Mutating a minibinder against 5-formyltetrahydrofolate cyclo-ligase

The binder covered a surface made of a polar helix near the target's N terminus and neighboring loops and strands rich in aromatic residues and glycine. The target was 5-formyltetrahydrofolate cyclo-ligase from Candidatus Epulonipiscium sp., possibly just one domain of it. All structures and binding outcomes here were computed, not measured.

Target sequence: MTIISEQEKEKLRQSFLKKRNSMDTHEIKNYSRKICDRIIHSTLYQKSQKIFTFVSFGTEVDTTPLIIHALSNHKMVAVPKVFSKTRKMIFSRITDLNELGKGHFGILEPPSSLLREETSDEKTLFIVPGLIFDIEKYRIGYGGGYYDIYFKKNLSSAITIGVAYDFQVISKIPRESHDISLDWIVTEKRCI

Starting binder, 63 residues: MLKFLKSLDFEELEDLKEEAIDKFKESGSDVKRFLSYFKSLKGMSKKENLIFMLELMYYYLFR

In silico complex, binder last:
Amino acid sequence: MTIISEQEKEKLRQSFLKKRNSMDTHEIKNYSRKICDRIIHSTLYQKSQKIFTFVSFGTEVDTTPLIIHALSNHKMVAVPKVFSKTRKMIFSRITDLNELGKGHFGILEPPSSLLREETSDEKTLFIVPGLIFDIEKYRIGYGGGYYDIYFKKNLSSAITIGVAYDFQVISKIPRESHDISLDWIVTEKRCI
Amino acid sequence: MLKFLKSLDFEELEDLKEEAIDKFKESGSDVKRFLSYFKSLKGMSKKENLIFMLELMYYYLFR
């Protein structure tokens, strides 16, 4: 069995990053607001007590409205800290977006002096990034494997929501039999 | 990040590429294989292609 699916995945990553980068600032802001509003008004979010979410970078869906709402509504918010040498990711609690500093290559993350590692439970909602999703809720991320590795060890009974612009959702991505699907995908147009 | 990368000259971008390659090696990642998936995209200058490669490398390493 060849690894043709890895080549296909990389071709898809290049294609979809290029397409996502063609969005202008107003599109990103408008669509991200709609995505965040769909999550905020969902029963899943309203019942959750912990929000584990990425802090947006580049042309990613802007999670800032979701983070601000969660903090203002007394939910615990945790954001990723990545250790590229070991390919480890943790989620670290924040109380304000101003706690974030520039990390590797300008990506916002908690400074090492303020790390407050948190673990997920049944009241946790994960907000998950990616480049491509499919209608069966499988995801192609950025290739480093951080979320895939994290979920195999730490997912337990938490709920996962992929956030994407609607064009990032296609009918089927290449995948392996042991891949784990997300629970939901939310775009500016729909909830799957 | 794209705006930042576009502000750099070619020499600065090459320095960042070398730094990213070192990070790949430190993580145990196969950088030669990763780079082999890149070819100049039609309609991209040499600088634009380098910026795009760097974007994908940053996302790979840190997202």
């Amino acid at each position: 069995m060849t690894i043709i699916s890895e080549q296909e995945k990389e071709k898809l990553r290049q294609s979809f990053l290029k397409k996502r980068n063609s969005m202008d600032t107003h599109e990103i802001k408008n669509y991200s607001r709609k995505i965040c509003d769909r999550i905020i008004h969902s029963t899943l979010y309203q019942k959750s007590q912990k929000i584990f979410t990425f802090v947006s970078f580049g042309t990613e869906v802007d999670t800032t409205p979701l983070i601000i709402h969660a903090l203002s509504n007394h939910k615990m918010v945790a954001v990723p800290k990545v250790f590229s040498k070991t390919r480890k990711m943790i989620f670290s609690r924040i109380t304000d977006l101003n706690e974030l500093g520039k990390g590797h290559f300008g990506i916002l993350e908690p400074p090492s002096s303020l790390l407050r590692e948190e673990t997920s439970d049944e009241k946790t909602l994960f907000i998950v990034p990616g480049l491509i999703f499919d209608i069966e809720k499988y995801r192609i991320g950025y290739g480093g494997g951080y979320y895939d590795i994290y979920f195999k060890k730490n997912l337990s009974s938490a709920i996962t929501i992929g956030v994407a612009y609607d064009f990032q959702v296609i009918s089927k991505i290449p995948r392996e039999s042991h891949d784990i699907s997300l629970d939901w995908i939310v775009t500016e147009k729909r909830c799957i | 990040m794209l705006k930042f990368l576009k502000s750099l000259d070619f020499e600065e971008l090459e320095d960042l590429k070398e730094e990213a390659i070192d990070k790949f090696k430190e993580s145990g990642s196969d950088v030669k294989r990763f780079l082999s998936y890149f070819k100049s995209l039609k309609g991209m200058s040499k600088k634009e292609n380098l910026i795009f490669m760097l974007e994908l490398m940053y996302y790979y390493l840190f997202r």

Each step mutated the parent sequence, meaning the best binder up to that point, and was judged against it.

The first step put lysine in place of Arg33 and leucine in place of Tyr58, and predicted binding was sharply reduced. Arg33 had only grazed the target's Ile3, while Tyr58, in the binder's fourth helix, had rested on the target's Phe105. The mutant could not be placed reliably, so no contacts explained the loss. It was discarded.

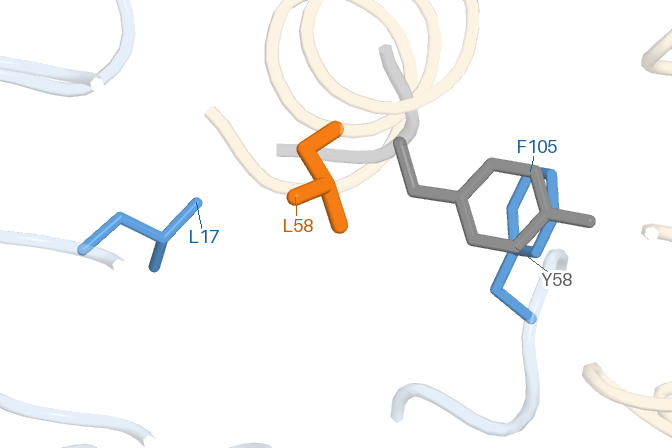
Leucine (orange) in place of Tyr58 (gray), with the target's Leu17 and Phe105 (blue). Throughout, dashed lines are the polar contacts of just the one model drawn; some don't hold up in repeat predictions, and the text doesn't count them.

Glutamate in place of Lys23, with isoleucine in place of Tyr58, was predicted to boost binding. Lys23, in the second helix, had hardly reached the target's His104, whereas glutamate hydrogen-bonded to its Ser84. Isoleucine kept the contact with the target's Phe105 and added Phe57, a suitably nonpolar setting. Either mutation could have been responsible, and both entered the parent sequence.

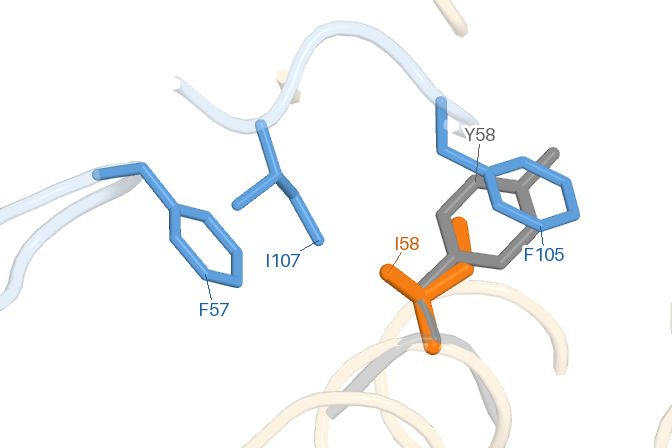
Isoleucine in place of Tyr58, with the target's Phe57, Phe105 and Ile107.

With glutamate in place of Tyr60 and histidine in place of Arg63, predicted binding was greatly reduced. The new glutamate formed a salt bridge with the target's Arg87 but lost tyrosine's contact with its Gly144. Histidine, at the binder's C terminus, gave up arginine's hydrogen bond to the target's Val55 backbone and salt bridge to its Glu60. The new charge pair apparently could not compensate, and neither mutation was kept.

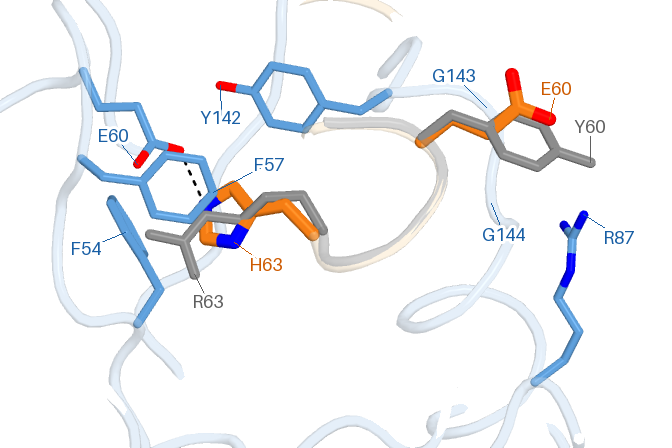
Glutamate in place of Tyr60 and histidine in place of Arg63, with the target's Glu60, Arg87 and Gly144.

Glutamine in place of Glu23 and asparagine in place of Tyr60 left predicted binding essentially unchanged. Glutamine still bonded to the target's Ser84 and also reached His104. Asparagine traded the target's Gly144 for hydrogen bonds to its Arg87 and Tyr142 backbone, perhaps an even exchange. The parent sequence stayed.

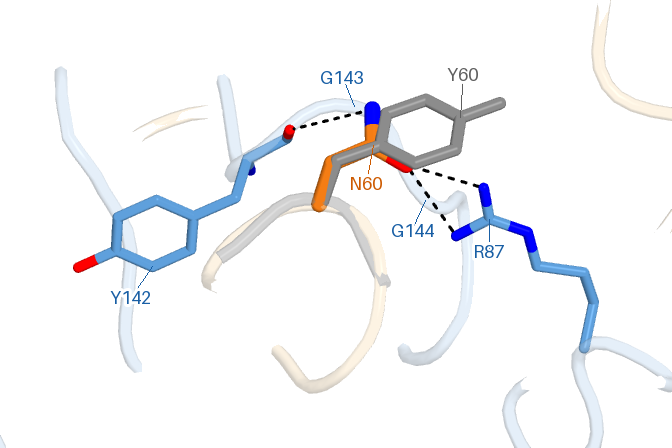
Asparagine in place of Tyr60, with the target's Arg87, Tyr142 and Gly143.

Next came tyrosine in place of Phe62, and predicted binding was improved. The ring remained against the target's Ser84, Phe105 and Ile107 but exchanged His104 for Val82. Elsewhere, the binder's Glu23 bonded to the target's His104, and its Arg33 paired with the target's Glu6. The added hydroxyl showed no hydrogen bond of its own, so the benefit may have come from better seating. Tyr62 was carried forward.

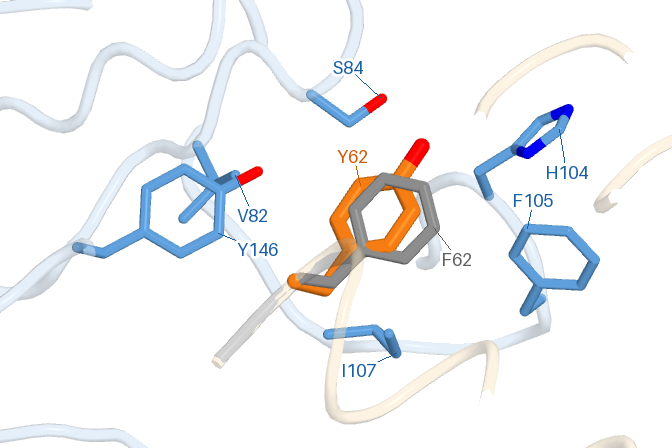
Tyrosine in place of Phe62, with the target's Val82, Ser84, Phe105 and Ile107.

Lysine in place of Arg33, together with histidine in place of Arg63, was predicted to diminish binding. Lysine lost the salt bridge to the target's Glu6. Histidine hydrogen-bonded to the target's Glu60 but again lacked the salt bridge and the Val55 bond, probably being too short and too weakly charged. Both arginines were retained.

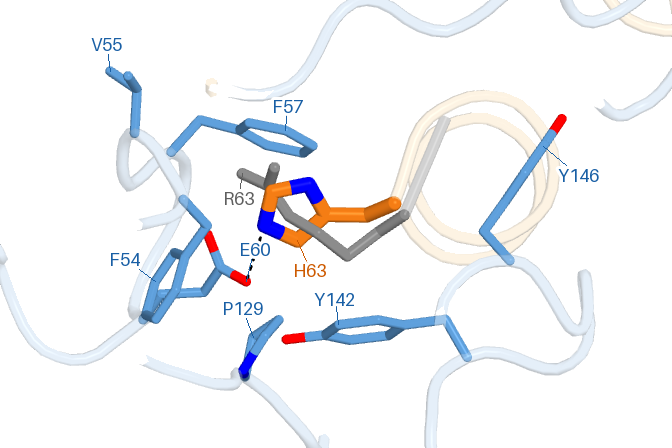
Histidine in place of Arg63, with the target's Val55, Phe57 and Glu60.

Phenylalanine in place of Tyr59 and serine in place of Arg63 reduced predicted binding. Without a hydroxyl, residue 59 lost its hydrogen bonds to the target's Arg20 and Phe57 backbone, and it also left Leu17. Of arginine's partners on the target, little serine touched only Tyr142. Both mutations stripped away polar anchors, a likely cause, and were dropped.

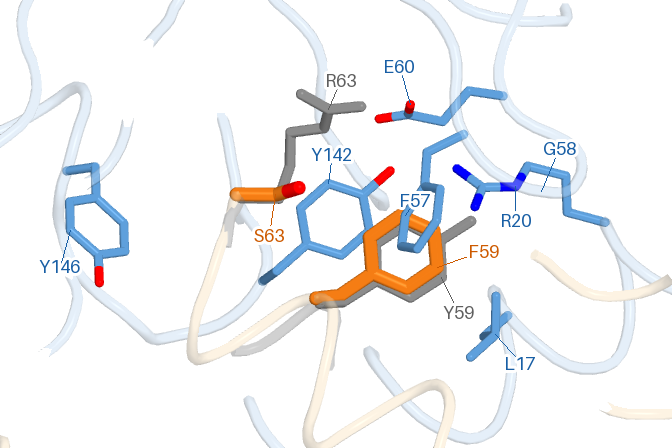
Phenylalanine in place of Tyr59 and serine in place of Arg63, with the target's Arg20, Phe57, Glu60 and Tyr142.

When serine went in place of Glu19 and asparagine in place of Glu23, predicted binding was reduced. Both glutamates had bonded to the target's His104, and Glu23 also to its Ser84. Neither replacement held a lasting contact. Since glutamine had made these bonds from position 23, reach probably mattered more there than charge. The glutamates stayed.

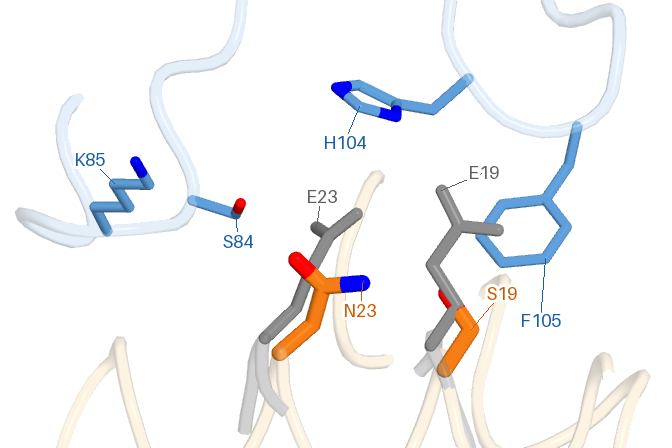
Serine in place of Glu19 and asparagine in place of Glu23, with the target's Ser84 and His104.

Glutamine in place of Ser27 and threonine in place of Leu61 were predicted to diminish binding severely. Serine had lain against the target's Lys85 and Arg87; glutamine kept the former and hydrogen-bonded to the latter. Threonine preserved leucine's backbone bond to the target's Tyr146 but lost its contact with Ser84, as did the binder's Tyr62. These modest shifts did not explain so large a loss. The pair was rejected.

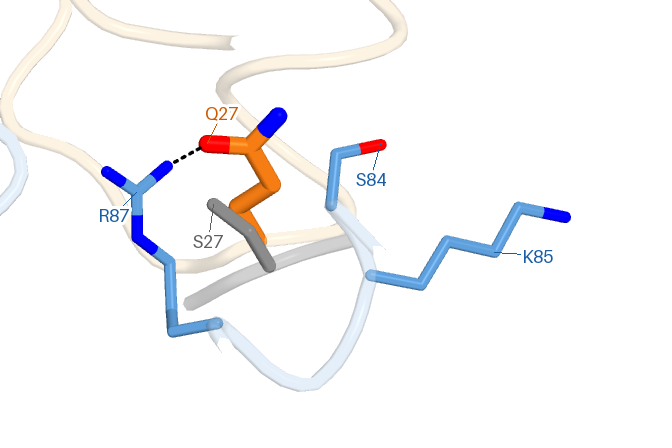
Glutamine in place of Ser27, with the target's Ser84, Lys85 and Arg87.

Asparagine in place of Ser27, with glycine in place of Leu61, reduced predicted binding. Asparagine added contact with the target's Thr86 and a bond to its Ser84 backbone. Glycine kept the bond to the target's Tyr146 but had no side chain to pack. Like threonine, it favors helices less than leucine does, so the binder's fourth helix may have suffered. The parent sequence stood.

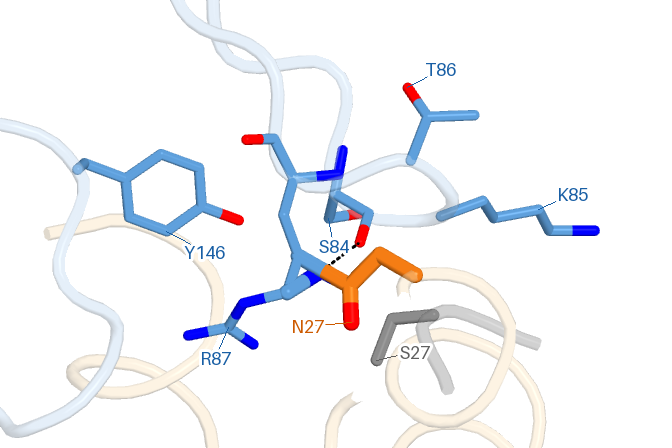
Asparagine in place of Ser27, with the target's Ser84, Lys85, Thr86 and Arg87.

With lysine in place of Arg33 and histidine in place of Phe38, predicted binding was about the same. The salt bridge to the target's Glu6 vanished. However, where phenylalanine in this loop had merely brushed the target's Gln14, histidine hydrogen-bonded to both Gln14 and Glu10. The effects may have cancelled, or both may have been small. Neither mutation was adopted.

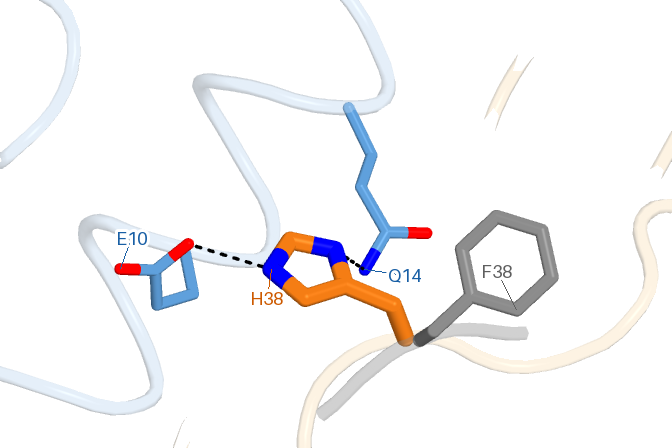
Histidine in place of Phe38, with the target's Glu10 and Gln14.

Methionine in place of Tyr37, in the third helix, made no clear difference to predicted binding. It lost the target's Gln7 but kept the packing on Glu10 and the backbone bond to Gln14. An aromatic ring therefore seemed dispensable here, although the parent sequence kept tyrosine.

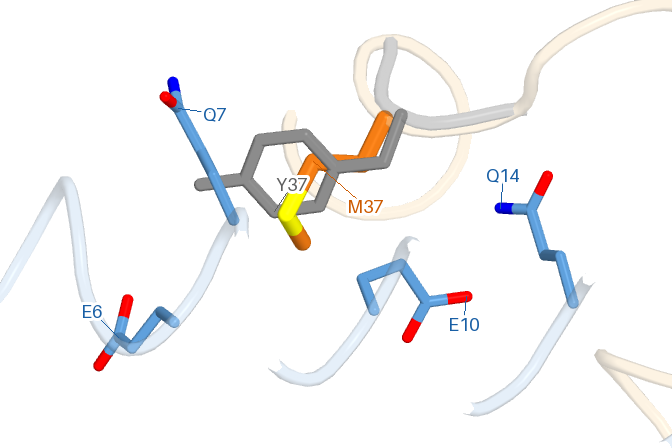
Methionine in place of Tyr37, with the target's Gln7, Glu10 and Gln14.

Histidine in place of both Phe34 and Tyr37 was predicted to diminish binding. Residue 34 only skimmed the target's Glu10, before and after. His37 lost tyrosine's packing and backbone bond, barely reaching the target's Lys11 and Gln14. Polar rings may have seated this helix less well than more hydrophobic side chains did, and they were not kept.

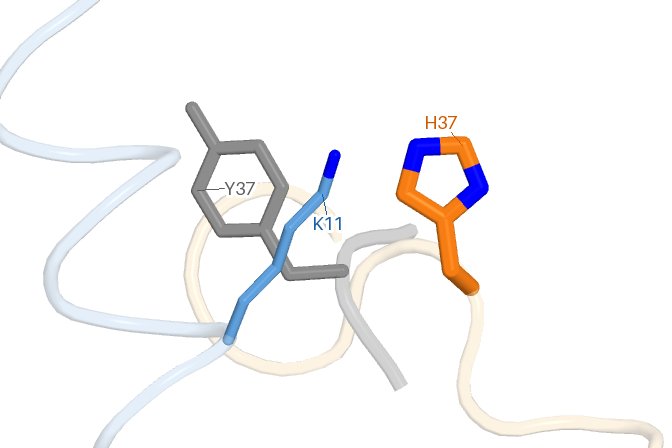
Histidine in place of Tyr37 near the target's Lys11, with the old binder laid onto the new pose.

Serine in place of Leu2 and tyrosine in place of Phe4 improved predicted binding. Leucine had scarcely met the target's Asn21 and Thr59, whereas serine settled against its Phe57. Tyrosine kept phenylalanine's contact with the target's Phe105 and extended to Gly106. The binder's Glu19 and Glu23 also closed onto that phenylalanine, so fuller coverage of the ring may have helped. The credit could not be divided, and both mutations joined the parent sequence.

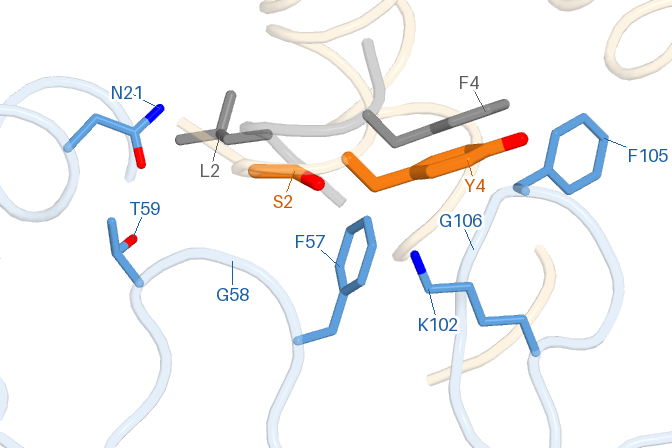
Serine in place of Leu2 and tyrosine in place of Phe4, with the target's Phe57, Phe105 and Gly106.

Leucine in place of Ala20 and serine in place of Lys32 reduced predicted binding. Position 32 had no stable target contact either way. Leucine touched the target's Phe105 as alanine had, but the binder's Glu23 lost hold of that ring and of the target's His104, which suggested crowding. Both were set aside.

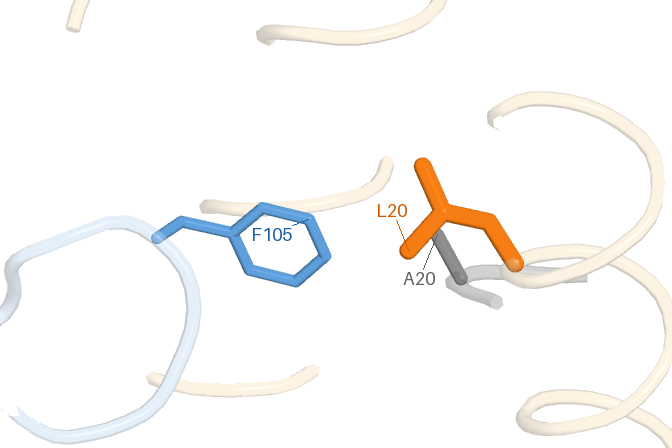
Leucine in place of Ala20, with the target's Phe105.

With phenylalanine in place of Leu56 and asparagine in place of Leu61, predicted binding was greatly reduced. The larger ring spread beyond the target's Gln14 and Leu17 to its Glu10 and Arg13. Asparagine kept the bond to the target's Tyr146 and added one to Arg87. Yet the binder's Tyr37, Lys39 and Leu41 lost contacts along the target's helix, perhaps pushed away by the ring. Neither mutation was kept.

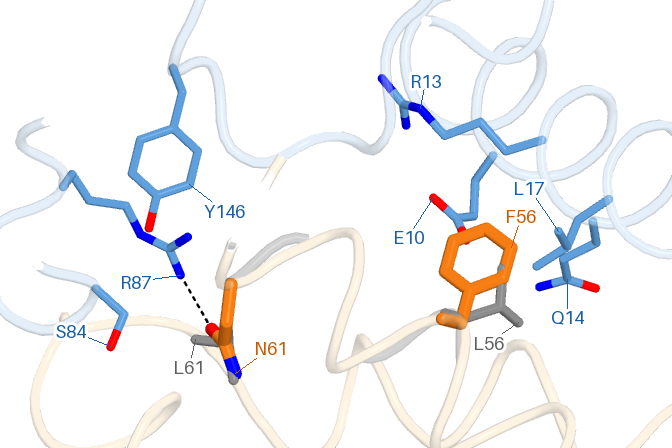
Phenylalanine in place of Leu56 and asparagine in place of Leu61, with the target's Arg13, Gln14, Leu17 and Arg87.

The best design overall carried Ser2, Tyr4, Glu23, Ile58 and Tyr62. Its predicted binding was greatly improved over the start, with a confidently modelled interface.

Final binder: MSKYLKSLDFEELEDLKEEAIDEFKESGSDVKRFLSYFKSLKGMSKKENLIFMLELMIYYLYR

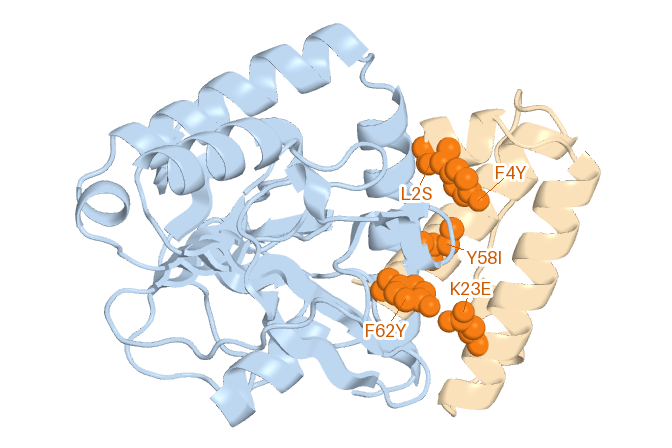
The final complex, with the target pale blue, the binder pale orange and side chains that differ from the start as orange spheres.

Against this target, the predictions favored a binder anchored by its fourth helix and C terminus. Ile58 and Tyr62 covered the target's Phe105 and Ile107, while Tyr59 bonded to the target's Arg20 and Phe57 backbone. Arg63 reached the target's Val55 and Glu60. Around these anchors, the predictions favored tyrosine at binder position 4, a long polar side chain at 23, and tyrosine or methionine at 37. They leaned against extra bulk at 20, 27 and 56, replacing Leu61, placing glutamate at 60, and shortening residues 19, 23 or 63, though each of these was tested only alongside another mutation. New hydrogen bonds and salt bridges did not reliably improve predicted binding when existing contacts were given up.